# Tuning a nanobody against a phage minor tail protein

The target is a minor tail protein from an unclassified Bendigovirus, and the sequence used here may be just one domain of it.

Target sequence: MTTTIRDAHAIRTALMNAYKPEINALKEALSARQAEGTEWTVTLELVAHGPAHSGVWDSHIQAKADNGEYIWFGNTMDGDLATSASDETGWIAAWYADDGECQLFTDPGSAYDTITKALDALV

The site combines strands bearing aromatic side chains with loops rich in acidic residues. The binder is a 117-residue nanobody.

Starting design: QVQLVESGGGLVQSGDSLRLSCTASGRGFDKYILGWYRQAPGKRRELVADIKSGGSTKYADSVKGRFTISRDNTKDTVYLQMNSLKPEDTAVYYCNAFSPELQRFYWGKGTQVTVSS

Both chains are numbered sequentially, without an antibody numbering scheme. Every structure and outcome here is a computed prediction, and no binding was measured. Each trial makes substitutions in the best design so far, called the parent.

## Trial 1: P100->L

The binder's P100, in CDR3, rests against the target's C102 and makes a backbone hydrogen bond to Y96. With P100->L, the nanobody is predicted to bind far less strongly.

No reliable pose emerges, so the parent stays. Proline restricts the backbone, and its ring may hold CDR3 in shape.

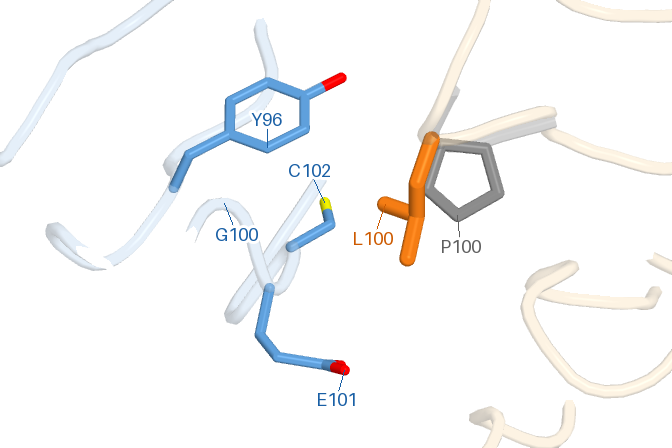
P100->L near target Y96 and C102, with the old side chain gray, the new one orange and target residues blue. Each close-up shows one of several predicted models, with close polar atoms joined by dashes; the description keeps to bonds found in a majority of the models.

## Trial 2: Q103->M

The binder's Q103, also in CDR3, lies against the target's W72 and hydrogen-bonds to Y70 and, through the backbone, H60. Swap in Q103->M and the model gives a far stronger binder, which becomes the parent.

Methionine keeps the H60 bond and nestles among target H60, W72, F73, I92, A93 and A94. Filling this largely nonpolar pocket with a flexible, greasy chain probably outweighs the lost Y70 bond.

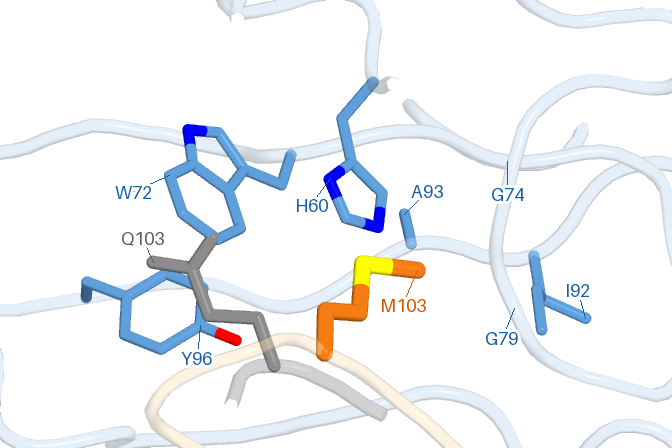
Q103->M among target H60, W72, I92 and A93.

## Trial 3: L102->Q and F105->Y

In CDR3, L102 touches the target's V47 and makes a backbone hydrogen bond to H60. The binder's F105 contacts target D78, G79, I92, P108 and the target's own F105, and bonds backbone to backbone with D78. The double variant's affinity is estimated to be lower than the parent's.

Glutamine only grazes target H60 and W72, while tyrosine loses contact with target F105. Both add polarity where nonpolar contact may be preferred, but their effects cannot be separated.

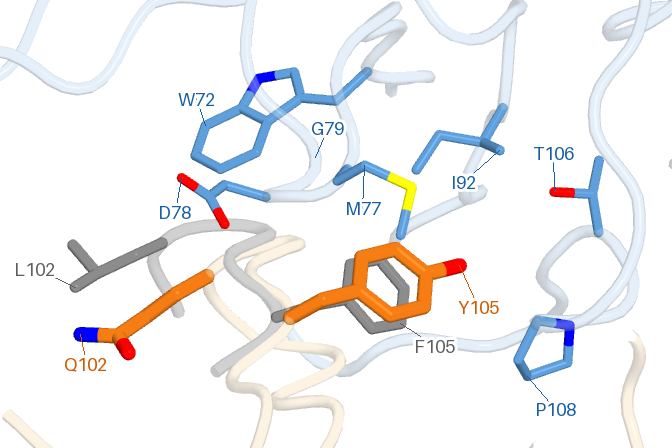
L102->Q and F105->Y with target W72, D78, I92 and P108.

## Trial 4: F98->Y and Y106->R

The binder's F98 leans on target C102 and F105, while Y106, further along CDR3, brushes target H49. The likely effect of F98->Y with Y106->R is that binding gets neither stronger nor weaker.

The new tyrosine hydrogen-bonds to target W72 and Y96, and the arginine forms a salt bridge with D78. Other contacts disappear, including binder L102's bond to target H60. Gains and losses may cancel, and the parent stays.

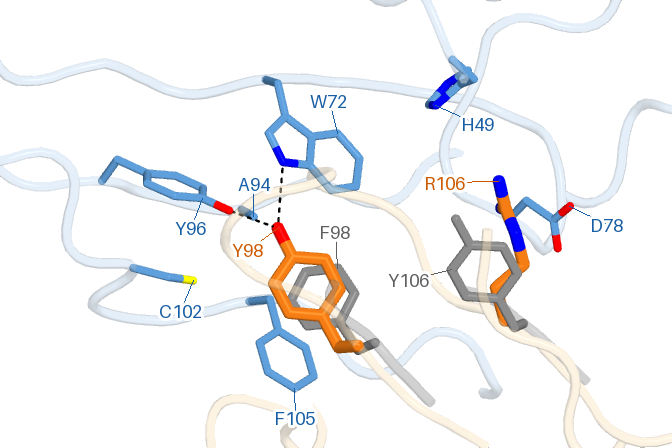
F98->Y and Y106->R with target H49, W72, D78 and Y96.

## Trial 5: F105->L

The binder's F105 spans the space from target D78 and G79 to I92, F105 and P108. With F105->L, the nanobody is expected to bind less strongly.

Leucine keeps the D78 backbone bond and the P108 contact, but no longer reaches target G79, I92 or F105. It is hydrophobic, yet apparently too small to replace the ring.

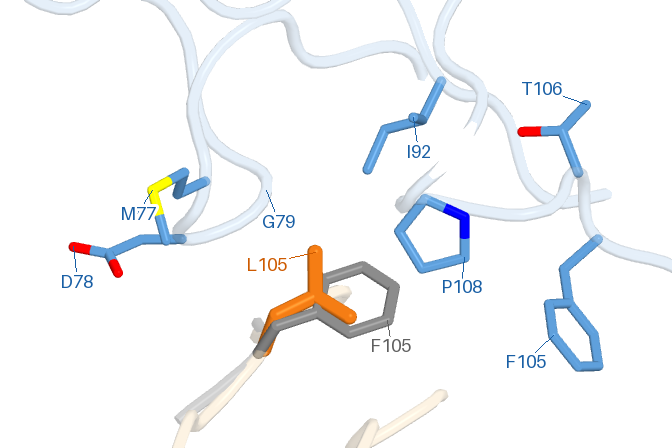
F105->L with target D78, G79, I92, F105 and P108.

## Trial 6: M103->S

The binder's M103 fills the pocket around target W72, F73 and I92. Swap in M103->S and the predicted result is a far weaker binder.

The model cannot place this variant with confidence. Short, polar serine would presumably leave the pocket mostly empty.

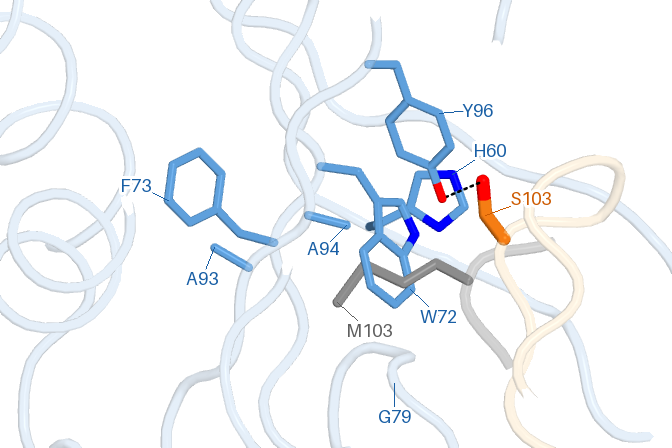
M103->S near target H60, W72, F73 and A94.

## Trial 7: D50->G and F105->M

D50, in CDR2, just skims the target's F105, which the binder's F105 also contacts, along with G79 and I92. This variant's affinity is estimated to be far below the parent's.

Glycine makes no lasting target contact. Methionine touches target M77, D78 and P108 but misses G79, I92 and F105. A new salt bridge from binder K58 to target D107 does not appear to compensate, though the blame cannot be divided from this trial alone.

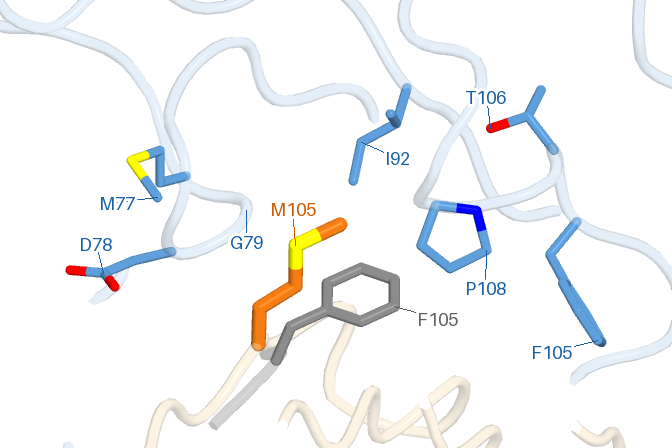
F105->M with target M77, D78, I92 and P108.

## Trial 8: D50->I and F98->E

The binder's D50 lies at the fringe of the target's F105, and binder F98 sits against that ring and target C102. The likely effect of D50->I with F98->E is much weaker binding.

No trustworthy complex is predicted. A carboxylate would be costly to bury on this nonpolar patch, although the isoleucine could also be responsible.

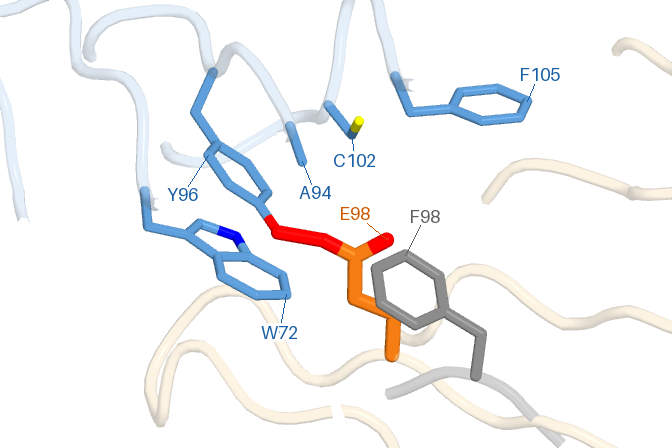
F98->E near target W72, Y96, C102 and F105.

## Trial 9: F98->L

Here the binder's F98, with its contacts to target C102 and F105, changes alone. With F98->L, the nanobody is predicted to bind far less strongly.

Again the model finds no dependable pose. Since tyrosine was tolerated in trial 4's pair, this position probably needs a flat aromatic ring, beyond simple hydrophobicity.

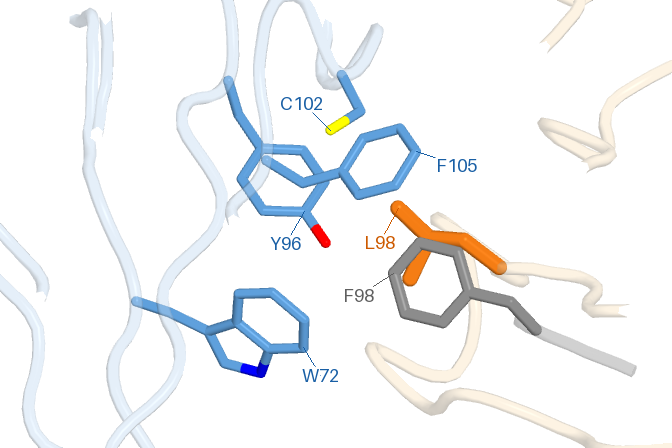
F98->L near target W72, Y96, C102 and F105.

## Trial 10: F105->M

The binder's F105, which reaches target G79, I92 and F105, now becomes methionine with D50 intact. Swap in F105->M and the modelled binder ends up far weaker.

As in trial 7, methionine touches target M77, D78 and P108 and keeps the backbone bond, but gives up the ring's other partners. This substitution is enough for a large predicted loss, probably because a slim chain cannot cover the same surface.

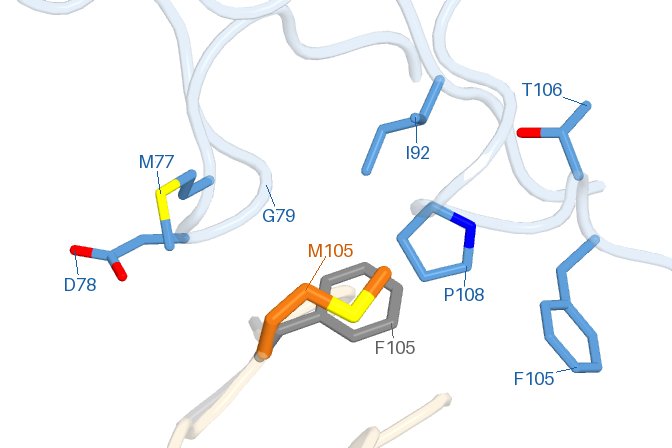
F105->M with target M77, D78, I92 and P108.

## Trial 11: F105->I

The same binder ring, lodged between target D78, I92 and P108, is exchanged for a side chain that branches near the backbone. The F105->I variant's affinity is estimated to be far lower than the parent's.

Isoleucine retains only target D78 and P108, and binder W107 loses its own contact with P108. Short reach is again a plausible cause, and the branching may explain why it fares worse than leucine.

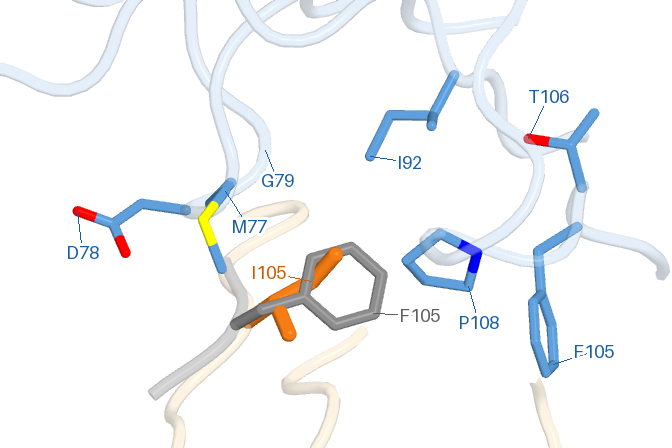
F105->I with target D78, G79, I92 and P108.

## Trial 12: M103->I and R104->K

The binder's M103 occupies the pocket beside target W72. Its neighbor R104 lies against target H49 and forms salt bridges with D58, D78 and D80. The likely effect of M103->I with R104->K is that binding gets much weaker.

Isoleucine touches target H60, W72 and Y96 but loses F73, I92, A93 and A94. Lysine drops the D78 salt bridge, perhaps because it lacks arginine's broad charged tip. Either change could account for the result.

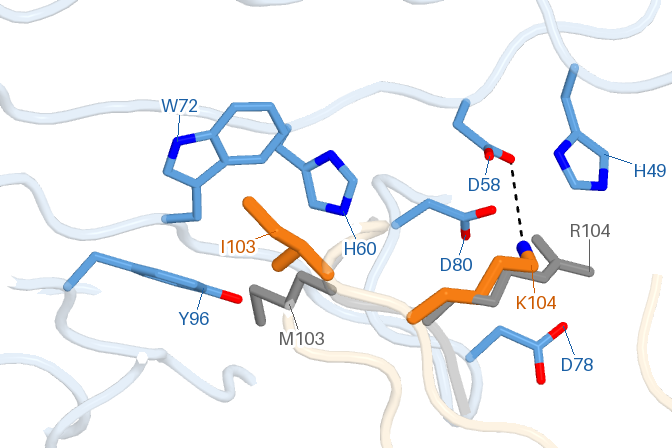
M103->I and R104->K with target D58, H60, W72, D78 and D80.

## Trial 13: F105->W

The binder's F105, in contact with target D78, G79, I92, F105 and P108, gives way to a larger ring system. With F105->W, the nanobody is predicted to bind less strongly.

Tryptophan keeps all those partners and the backbone bond, although binder Q1 loses a hydrogen bond to target H49. The contacts do not clearly explain the decline, but the extra bulk may strain the fit.

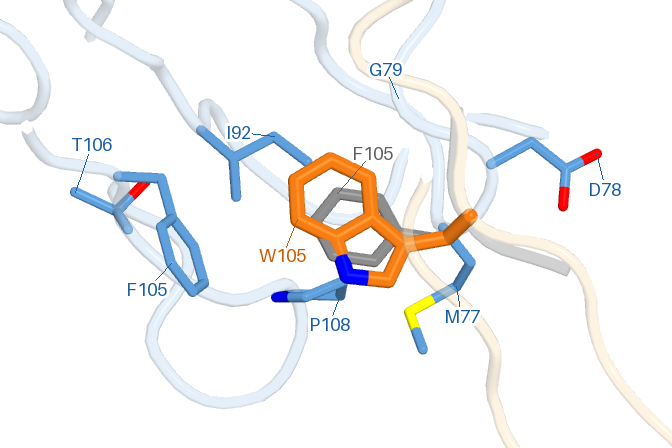
F105->W with target D78, G79, I92, F105 and P108.

## Trial 14: P100->R and F105->A

The binder's P100 meets target Y96 and C102, while its F105 lies between target D78, I92 and P108. Swap in P100->R and F105->A, and the expected result is a far weaker binder.

No convincing pose is found. Losing either the rigid proline or the aromatic ring could be responsible, as other substitutions at both positions suggest.

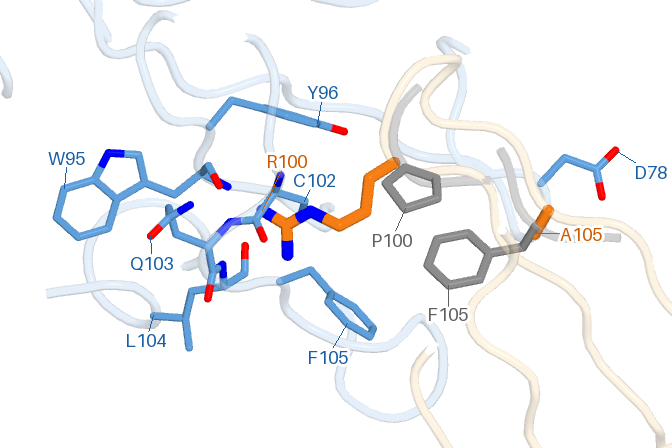
P100->R and F105->A laid onto the earlier design's pose, near target D78, Y96, C102 and F105.

## Trial 15: K52->R

K52, in CDR2, has no consistent contact with the target. The K52->R variant's affinity is estimated to be higher than the parent's, so it becomes the new parent.

Arginine lightly touches the target's Q103 and F105. It keeps the positive charge and adds a flat tip that could lie against an aromatic ring, though such faint contacts explain the gain only in part.

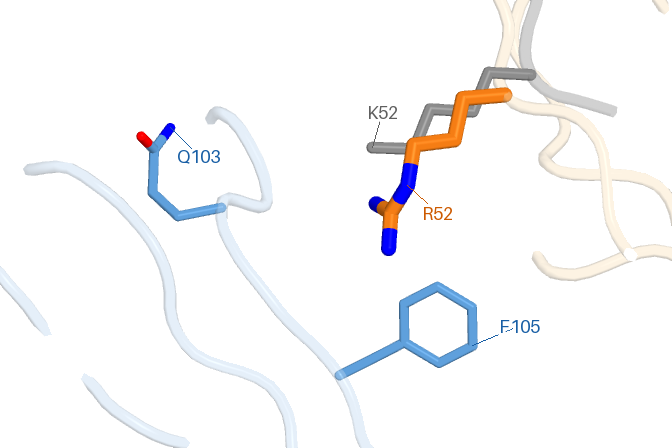
K52->R with target Q103 and F105.

## Trial 16: Y106->R

The binder's Y106, which brushes target H49, now changes without F98->Y. The likely effect of Y106->R is that binding gets weaker.

The salt bridge to target D78 forms again, but binder M103 loses its bond to target H60 and its contact with F73. The new charge pair may pull CDR3 away from its best fit. F98->Y might have offset this in trial 4, though that parent was different.

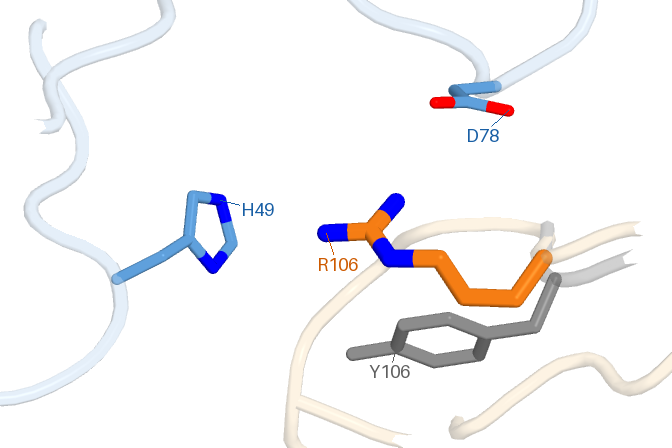
Y106->R with target H49 and D78.

## Trial 17: I33->V and S53->R

I33, in CDR1, rests on the target's F105, while S53, in CDR2, makes no stable target contact. With I33->V and S53->R, the nanobody is predicted to bind more strongly, and both substitutions carry forward.

Valine keeps the contact with target F105, and arginine just reaches target E101. Attraction to that acidic residue may help, but no salt bridge is seen, and neither substitution is tested alone.

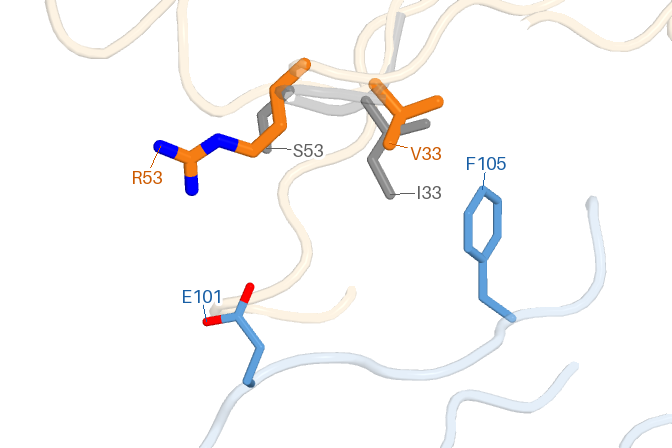
I33->V and S53->R with target E101 and F105.

## Trial 18: F105->G

The binder's F105 still contacts target D78, G79, I92, F105 and P108. Swap in F105->G and the computed outcome is a far weaker binder.

The model settles on no reliable pose, and the parent stays. Glycine removes the side chain entirely, probably leaving a cavity and loosening CDR3.

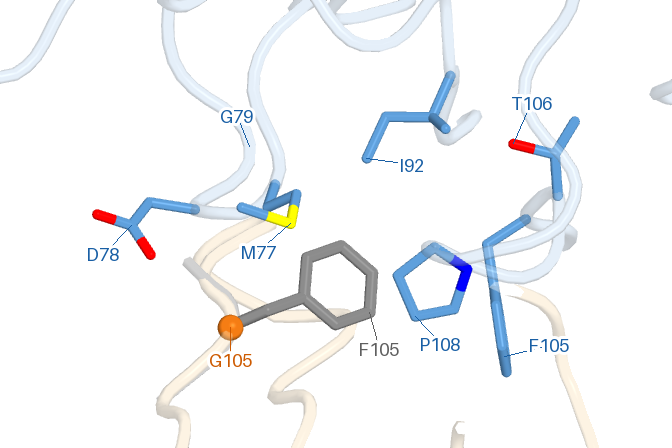
F105->G with target D78, G79, I92, F105 and P108.

## What this target wants

The best design comes from trial 17 and carries I33->V, K52->R, S53->R and Q103->M. Its interface is modelled with confidence, and it is predicted to bind far more strongly than the starting design.

Final design: QVQLVESGGGLVQSGDSLRLSCTASGRGFDKYVLGWYRQAPGKRRELVADIRRGGSTKYADSVKGRFTISRDNTKDTVYLQMNSLKPEDTAVYYCNAFSPELMRFYWGKGTQVTVSS

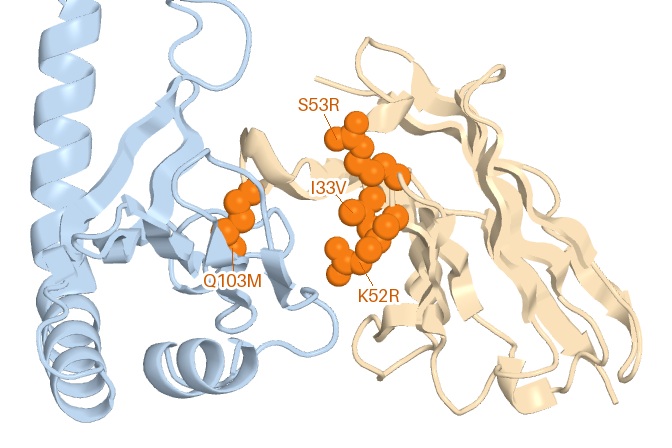
The final complex, with the target pale blue, the binder pale orange and side chains that differ from the start as orange spheres.

The predictions favor an interface built around CDR3. Binder position 103 does best with methionine, long and flexible enough to fill the pocket by target W72, F73 and I92. Position 105 favors phenylalanine, since every replacement tested alone, smaller or larger, lowers predicted affinity. Position 98 appears to need an aromatic ring and position 100 its proline. R104 pairs with target D58 and D78 and is worth keeping, although it was never changed alone.

Around this core, the binder's framework residues Y37, R45, L47 and W107 cover target M77, D107 and P108. The predictions also favor arginine at binder position 52, beside the target's F105, and V33 and R53 as a pair.

They argue against short or branched side chains at 103, nonaromatic ones at 98 and 105, and extra salt bridges that come at the expense of the hydrophobic fit.